# Substitutions in a nanobody against an Amphibacillus YqgQ family protein

A glutamate sits among the leucines on a helical face of the target, a YqgQ family protein from Amphibacillus, placing a negative charge beside a nonpolar patch. The binder modelled against this face is a nanobody of 124 residues. All structures and binding effects here come from computation rather than measurement, and may be mistaken.

Target sequence: MNSFREVQQLLLRYGIITYIGDRLAEIELSLLEIEELHQQGVLDRSDYQQAVAFLLTERDKIKEERESKN

Starting nanobody: QVQLQESGGGLVQAGESLRLSCAASGGTFSHYSMGWFRQAPGKEREFVASISLLDGTTYAMDFVKGRFTISRDNSKNTLYLQMNSLKPEDTAVYYCAASLLVTRVTSEEDYDYWGQGTQVTVSS

Computed backbone of the complex, before any changes:
Amino acid sequence: MNSFREVQQLLLRYGIITYIGDRLAEIELSLLEIEELHQQGVLDRSDYQQAVAFLLTERDKIKEERESKN
Amino acid sequence: QVQLQESGGGLVQAGESLRLSCAASGGTFSHYSMGWFRQAPGKEREFVASISLLDGTTYAMDFVKGRFTISRDNSKNTLYLQMNSLKPEDTAVYYCAASLLVTRVTSEEDYDYWGQGTQVTVSS
């Protein structure tokens, strides 16, 4: 999992659209949707862990960046 | 793989307070949802409280609501359970647990990593 675009494409394969226009909101929505796919048995544990770890890292980066610009 | 170690248990009188700590090592603590469970003698382990990873929302069972507060300090890799107004029925082994799930962390099966437990005994 190397980009947020890859996460969006993964979710789109299952009919899930996460475009909002705010990256933090898109990441948080994507976390919810990725977890739902995992609990439905669509994503195995490895794919779930990779997607979630990427999304959480990106969330941390955005939150840190927004705090430093204050 | 995260490793969890509880501390802060002991013997207290009814009505007193106790704070449990759970130290985490290995893995990235800030990337886990965290929870507390307890097991009284002869009973199944039961959910006490959790804090979700997604938005930091806390959940607690009705039998501890208003008395117990879950919190976390990511800079210290530590989860806390503040237990106030303790009752003899709170006597149990308390377990810290960590989950890879970001939202649904109120059931035992939601948790992947467990501590060894710390004994809390509340005398009347």

Residues are numbered sequentially along each chain, not by an antibody scheme. In the starting model, H31 of the nanobody's CDR1 loop meets target L56 and D60. In CDR2, L53 rests on target L56, L54 covers target E28, L31 and L32, and both make backbone hydrogen bonds to target R59. CDR3 residues 100 to 103 run past target Y48 to the glutamate, E35, while binder D112 forms a salt bridge with target R45.

Each variant is made from, and compared with, the best design so far, called the parent sequence.

## L53->V and L100->I

Together, L53->V in CDR2 and L100->I in CDR3 are predicted to be helpful. The shorter V53 keeps its backbone hydrogen bond to target R59 but gives up contact with L56. I100 retains the leucine's interactions and adds packing against target R45 and Y48. That broader fit may explain the gain, although this variant cannot separate the substitutions. Both enter the parent sequence.

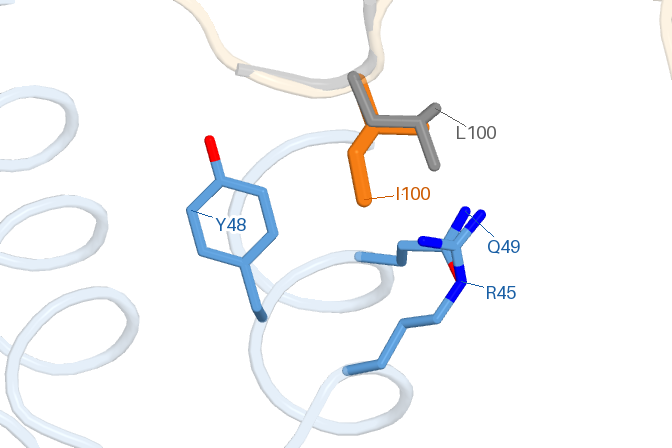
L100->I beside target R45, Y48 and Q49, with the old side chain gray, the new one orange and target residues blue. Each close-up shows one of several predicted models, with close polar atoms joined by dashes; a bond that most other predictions lack is treated as absent in the text.

## T103->I

With T103->I in CDR3, predicted affinity is lower. Threonine hydrogen-bonds to target E35 through both its backbone and its hydroxyl group. Isoleucine keeps the backbone bond and reaches target L32, but has no hydroxyl to offer the carboxylate. Neighboring binder V102 also loses contact with target L31. The added nonpolar contact apparently cannot repay these losses.

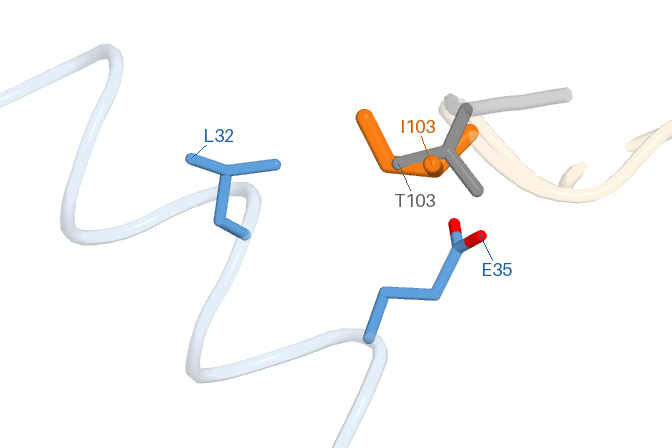
T103->I beside target L32 and E35.

## I100->L and T103->I

Combining I100->L with T103->I is predicted to be very harmful. Position 103 again loses its side-chain bond to target E35, and leucine at 100 gives up the packing on target R45 and Y48. The penalty exceeds that of T103->I alone, suggesting that isoleucine's shape matters at 100 even though leucine has the same size.

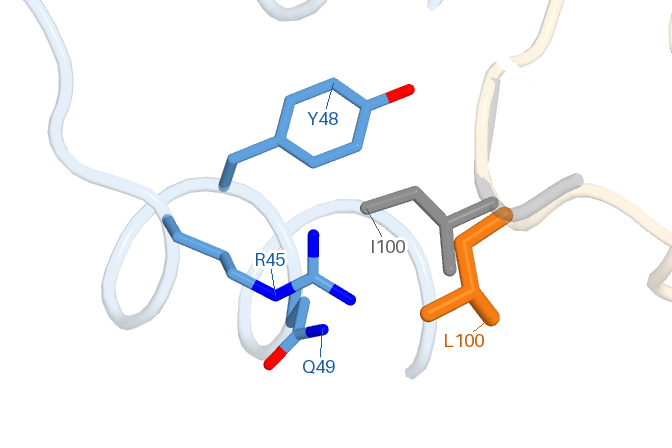
I100->L among target R45, Y48 and Q49.

## L101->R and T103->I

The CDR3 variant carrying L101->R and T103->I scores far below the parent sequence. In the parent, L101 lies against target E35 and Y48, while T103 bonds to E35. The variant cannot be placed reliably on the target, so there are no new contacts from which to explain the loss.

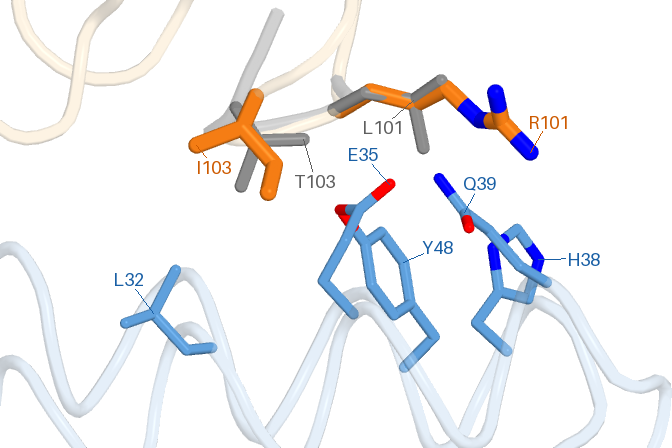
L101->R and T103->I with target L32, E35, H38, Q39 and Y48.

## T58->K and R104->E

The pair T58->K in CDR2 and R104->E in CDR3 is predicted to be harmless, but brings no gain and is not kept. Neither residue at 58 has a lasting contact with the target. R104 has none either, and E104 only grazes target E35 and Q39. These positions probably lie too far toward the periphery for the changes in charge to count.

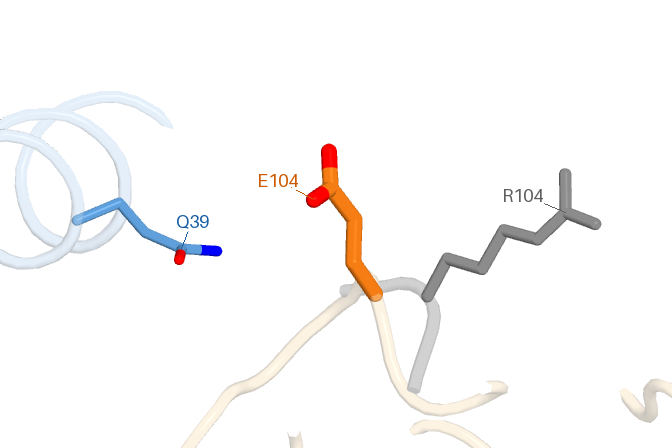
R104->E near target Q39.

## T58->K and L101->R

Pairing T58->K with L101->R leaves predicted affinity about level, and the parent sequence stands. K58 again finds no steady partner. R101 loses the leucine's contact with target Y48, but lies along E35 and forms a salt bridge with it. The charge pairing may simply offset the lost packing.

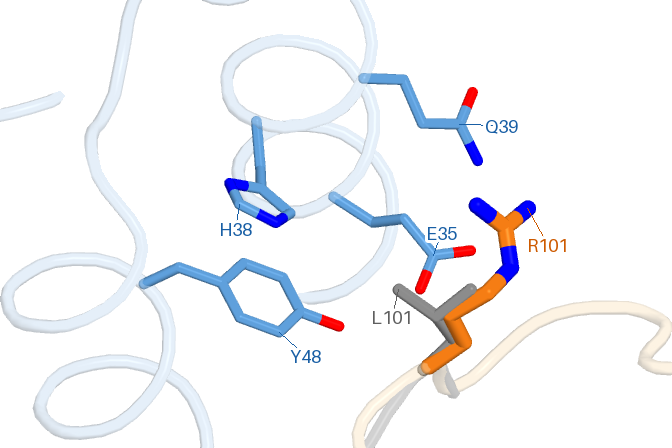
L101->R beside target E35, H38, Q39 and Y48.

## L101->R and T103->N

Introducing L101->R with T103->N is predicted to destabilize the complex. R101 rests on target E35 without a salt bridge and leaves Y48. N103 touches target L32 and keeps the backbone bond to E35, but the side-chain bond disappears. Polarity alone seems insufficient at 103: asparagine can donate hydrogen bonds, yet its donor sits farther from the backbone than threonine's.

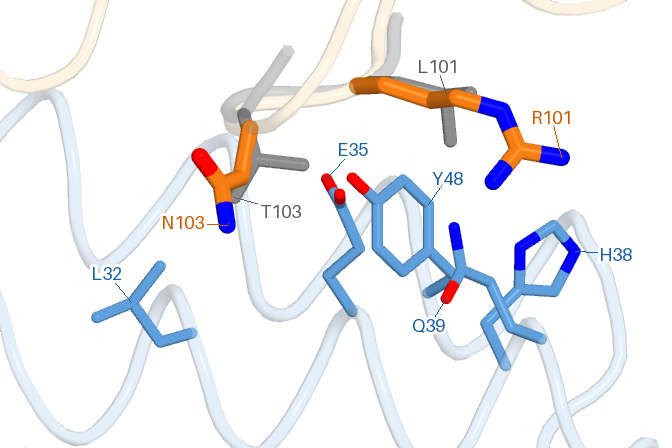
L101->R and T103->N with target L32, E35, H38, Q39 and Y48.

## L101->R

On its own, L101->R is predicted to be tolerated, with no advantage that would carry it forward. Where leucine sits against target E35 and Y48, arginine here only brushes them and Q39. The salt bridge is therefore not a dependable feature. This neutral result also points to position 103 as a source of the earlier paired losses.

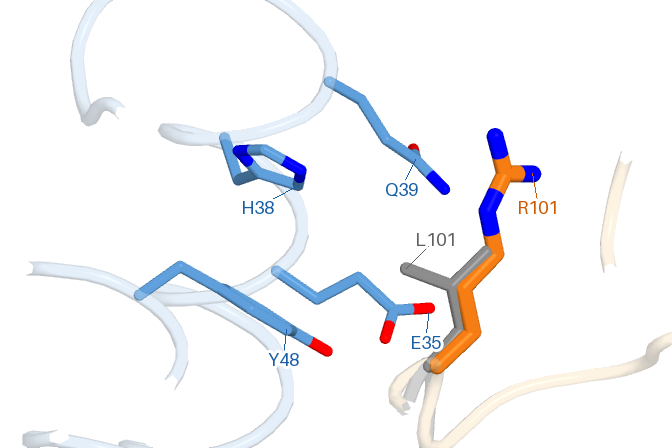
L101->R with target E35, H38, Q39 and Y48.

## L54->I and L101->I

Predicted affinity is lower after L54->I in CDR2 and L101->I in CDR3. I54 retains contact with target L32 but loses E28, L31 and the backbone bond to R59. I101 keeps only a faint touch on target E35 and Y48. Moving the side-chain branch nearer the backbone appears to loosen both sites, though their shares of the penalty are unresolved.

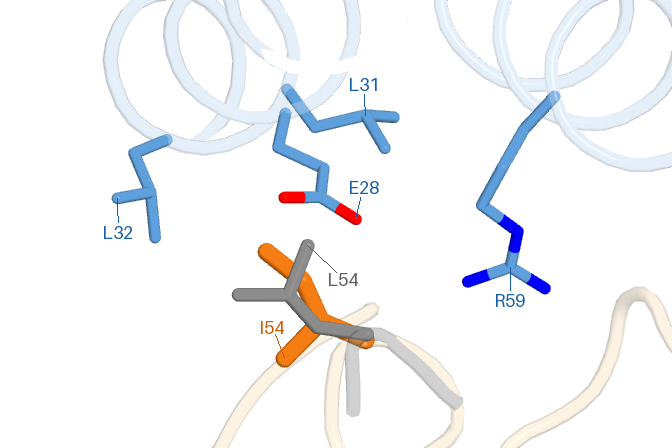
L54->I among target E28, L31, L32 and R59.

## H31->Y and D112->W

The combination of H31->Y in CDR1 and D112->W in CDR3 is predicted to be severely damaging. In the parent sequence, H31 leans on target L56 and D112 pairs with target R45. No trustworthy arrangement emerges for the variant. Tryptophan cannot form the salt bridge, and both replacements add bulk, but either could be responsible.

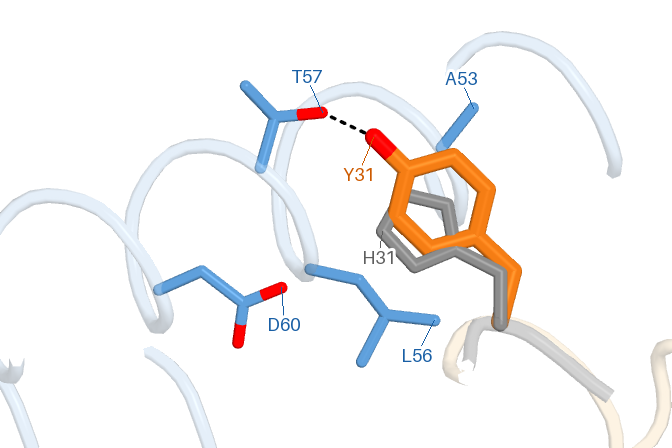
H31->Y near target A53, L56, T57 and D60.

## V102->Y and T103->P

Making V102->Y and T103->P in CDR3 is predicted to destabilize the complex greatly. Both parent residues hydrogen-bond to target E35 through their backbones, and V102 also contacts target L31. The variant's position on the target is uncertain, leaving only chemical inference: proline lacks a backbone NH to donate, and tyrosine may be too large for the valine's space.

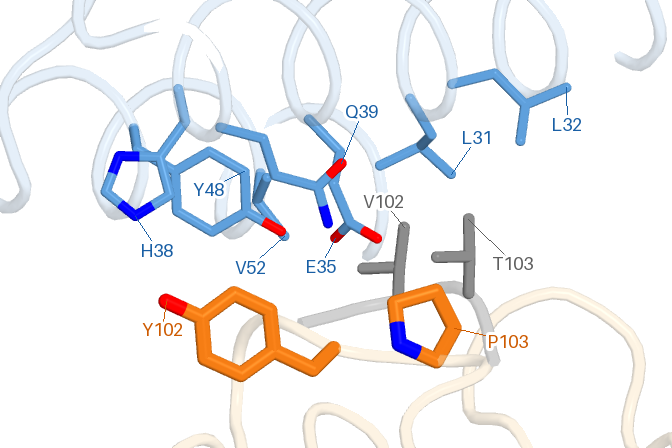
V102->Y and T103->P laid onto the parent's pose, with target L31, L32, E35, H38, Q39, Y48 and V52.

## L54->Y

The single CDR2 substitution L54->Y is predicted to be highly advantageous. Tyrosine preserves the leucine's packing against target E28, L31 and L32 and its backbone bond to R59, and adds a hydrogen bond to the backbone of target E28. A broad ring with a polar tip plausibly suits this patch, covering the leucines while reaching the helix backbone. Y54 joins V53 and I100 in the parent sequence.

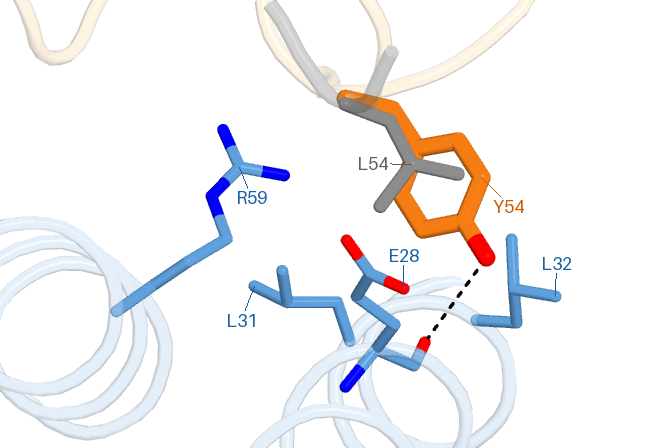
L54->Y among target E28, L31, L32 and R59.

## I100->L and L101->R

A variant with I100->L and L101->R scores far below the new parent sequence. L100 again lacks the packing on target R45 and Y48. L101, which now rests on target E35 and Q39, gives way to an arginine with only glancing contacts, and binder Y54 loses its bond to target E28. Since L101->R alone is neutral in the earlier parent, position 100 is the likelier cause.

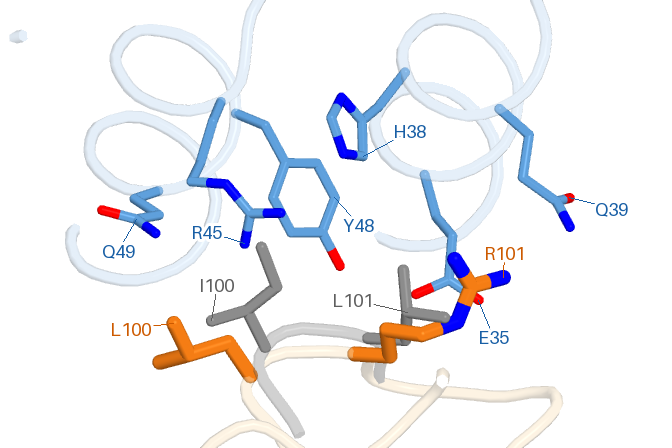
I100->L and L101->R with target E35, H38, Q39, R45, Y48 and Q49.

## L101->R and T103->I alongside Y54

In the parent containing Y54, L101->R with T103->I is predicted to be harmful. R101 keeps contact with target E35 but not Q39. I103 lies against target L32 and E35, but makes neither the backbone nor the side-chain bond to E35, and the bond from binder Y54 to target E28 also goes. A new hydrogen bond between binder R104 and target Q39 apparently cannot compensate.

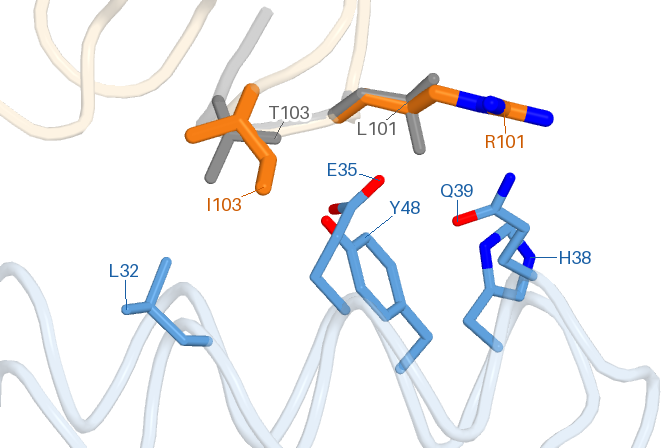
L101->R and T103->I beside target L32, E35, H38, Q39 and Y48.

## L101->I

By itself, L101->I lowers predicted affinity. The leucine's packing on target E35 and Q39 dwindles to light contact with these residues and Y48. Lost packing cannot be the whole explanation, because arginine is tolerated with similarly sparse contacts. Isoleucine's branch next to the backbone may instead suit the loop's conformation poorly.

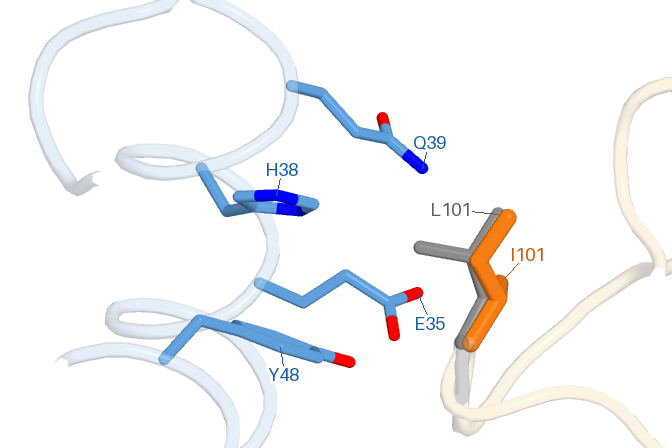
L101->I beside target E35, H38, Q39 and Y48.

## L101->R and S107->E

With L101->R and S107->E, both in CDR3, the variant scores about level with the parent sequence, and neither substitution is adopted. Position 107 has no persistent target contact before or after. R101 trades contact with target Q39 for a salt bridge to E35. Binder Y54 loses its bond to target E28 at no net cost, hinting that tyrosine's benefit extends beyond that bond.

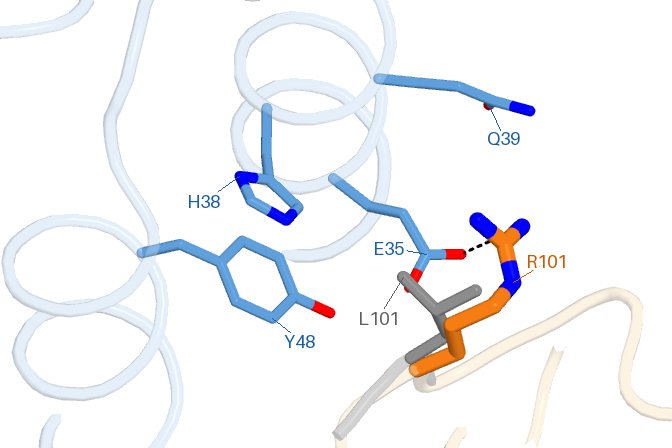
L101->R near target E35, H38, Q39 and Y48.

## T103->P

Predicted affinity is far lower with T103->P. Proline has neither the hydroxyl nor the backbone NH with which threonine engages target E35, and its ring restricts the loop. No reliable complex is available to confirm that explanation, but the proline is enough to produce a large predicted loss without any change at 102.

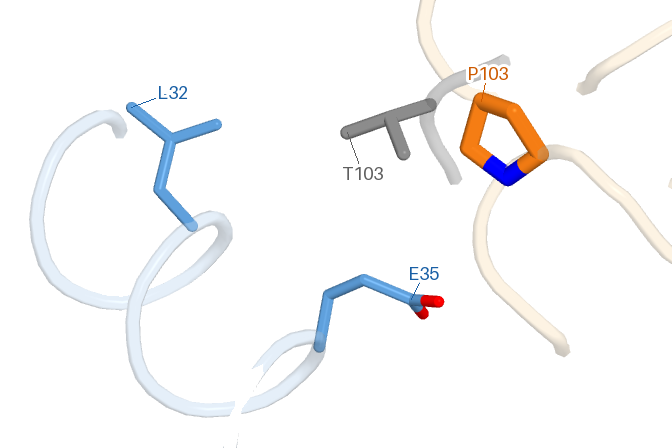
T103->P beside target L32 and E35.

## The resulting design

The best design carries L53->V, L54->Y and L100->I. It scores far above the starting nanobody, and its interface is predicted with moderate confidence. In this model, binder H31 contacts target A53 and L56, binder V53 also reaches L56, and binder Y113 hydrogen-bonds to target R45 alongside the D112 salt bridge.

Final nanobody: QVQLQESGGGLVQAGESLRLSCAASGGTFSHYSMGWFRQAPGKEREFVASISVYDGTTYAMDFVKGRFTISRDNSKNTLYLQMNSLKPEDTAVYYCAASILVTRVTSEEDYDYWGQGTQVTVSS

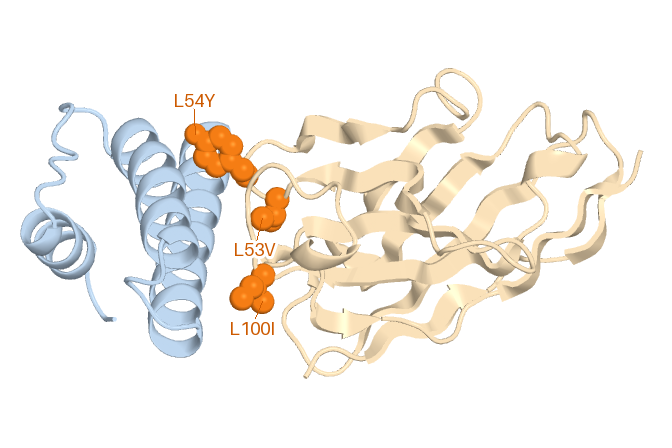
The whole final complex, with the target pale blue, the binder pale orange and side chains that differ from the start as orange spheres.

## What this target wants from a binder

The predictions favor an interface carried by binder positions 54, 100, 102 and 103. Tyrosine at 54 covers the target's E28, L31 and L32 patch, and isoleucine at 100 fits against target R45, Y48 and Q49. Target E35 is best met by the backbones of 102 and 103 together with a threonine hydroxyl at 103. H31, V53 and the acidic D112 provide supporting contacts, although no variant isolates their contributions.

Position 101 accepts leucine or arginine, and the charged substitutions tried at 58, 104 and 107 appear neutral. The predictions disfavor isoleucine at 101, leucine at 100 and the pairing of Y31 with W112. Most consistently, they disfavor replacing T103 with a residue that gives up hydrogen bonding to target E35, especially proline.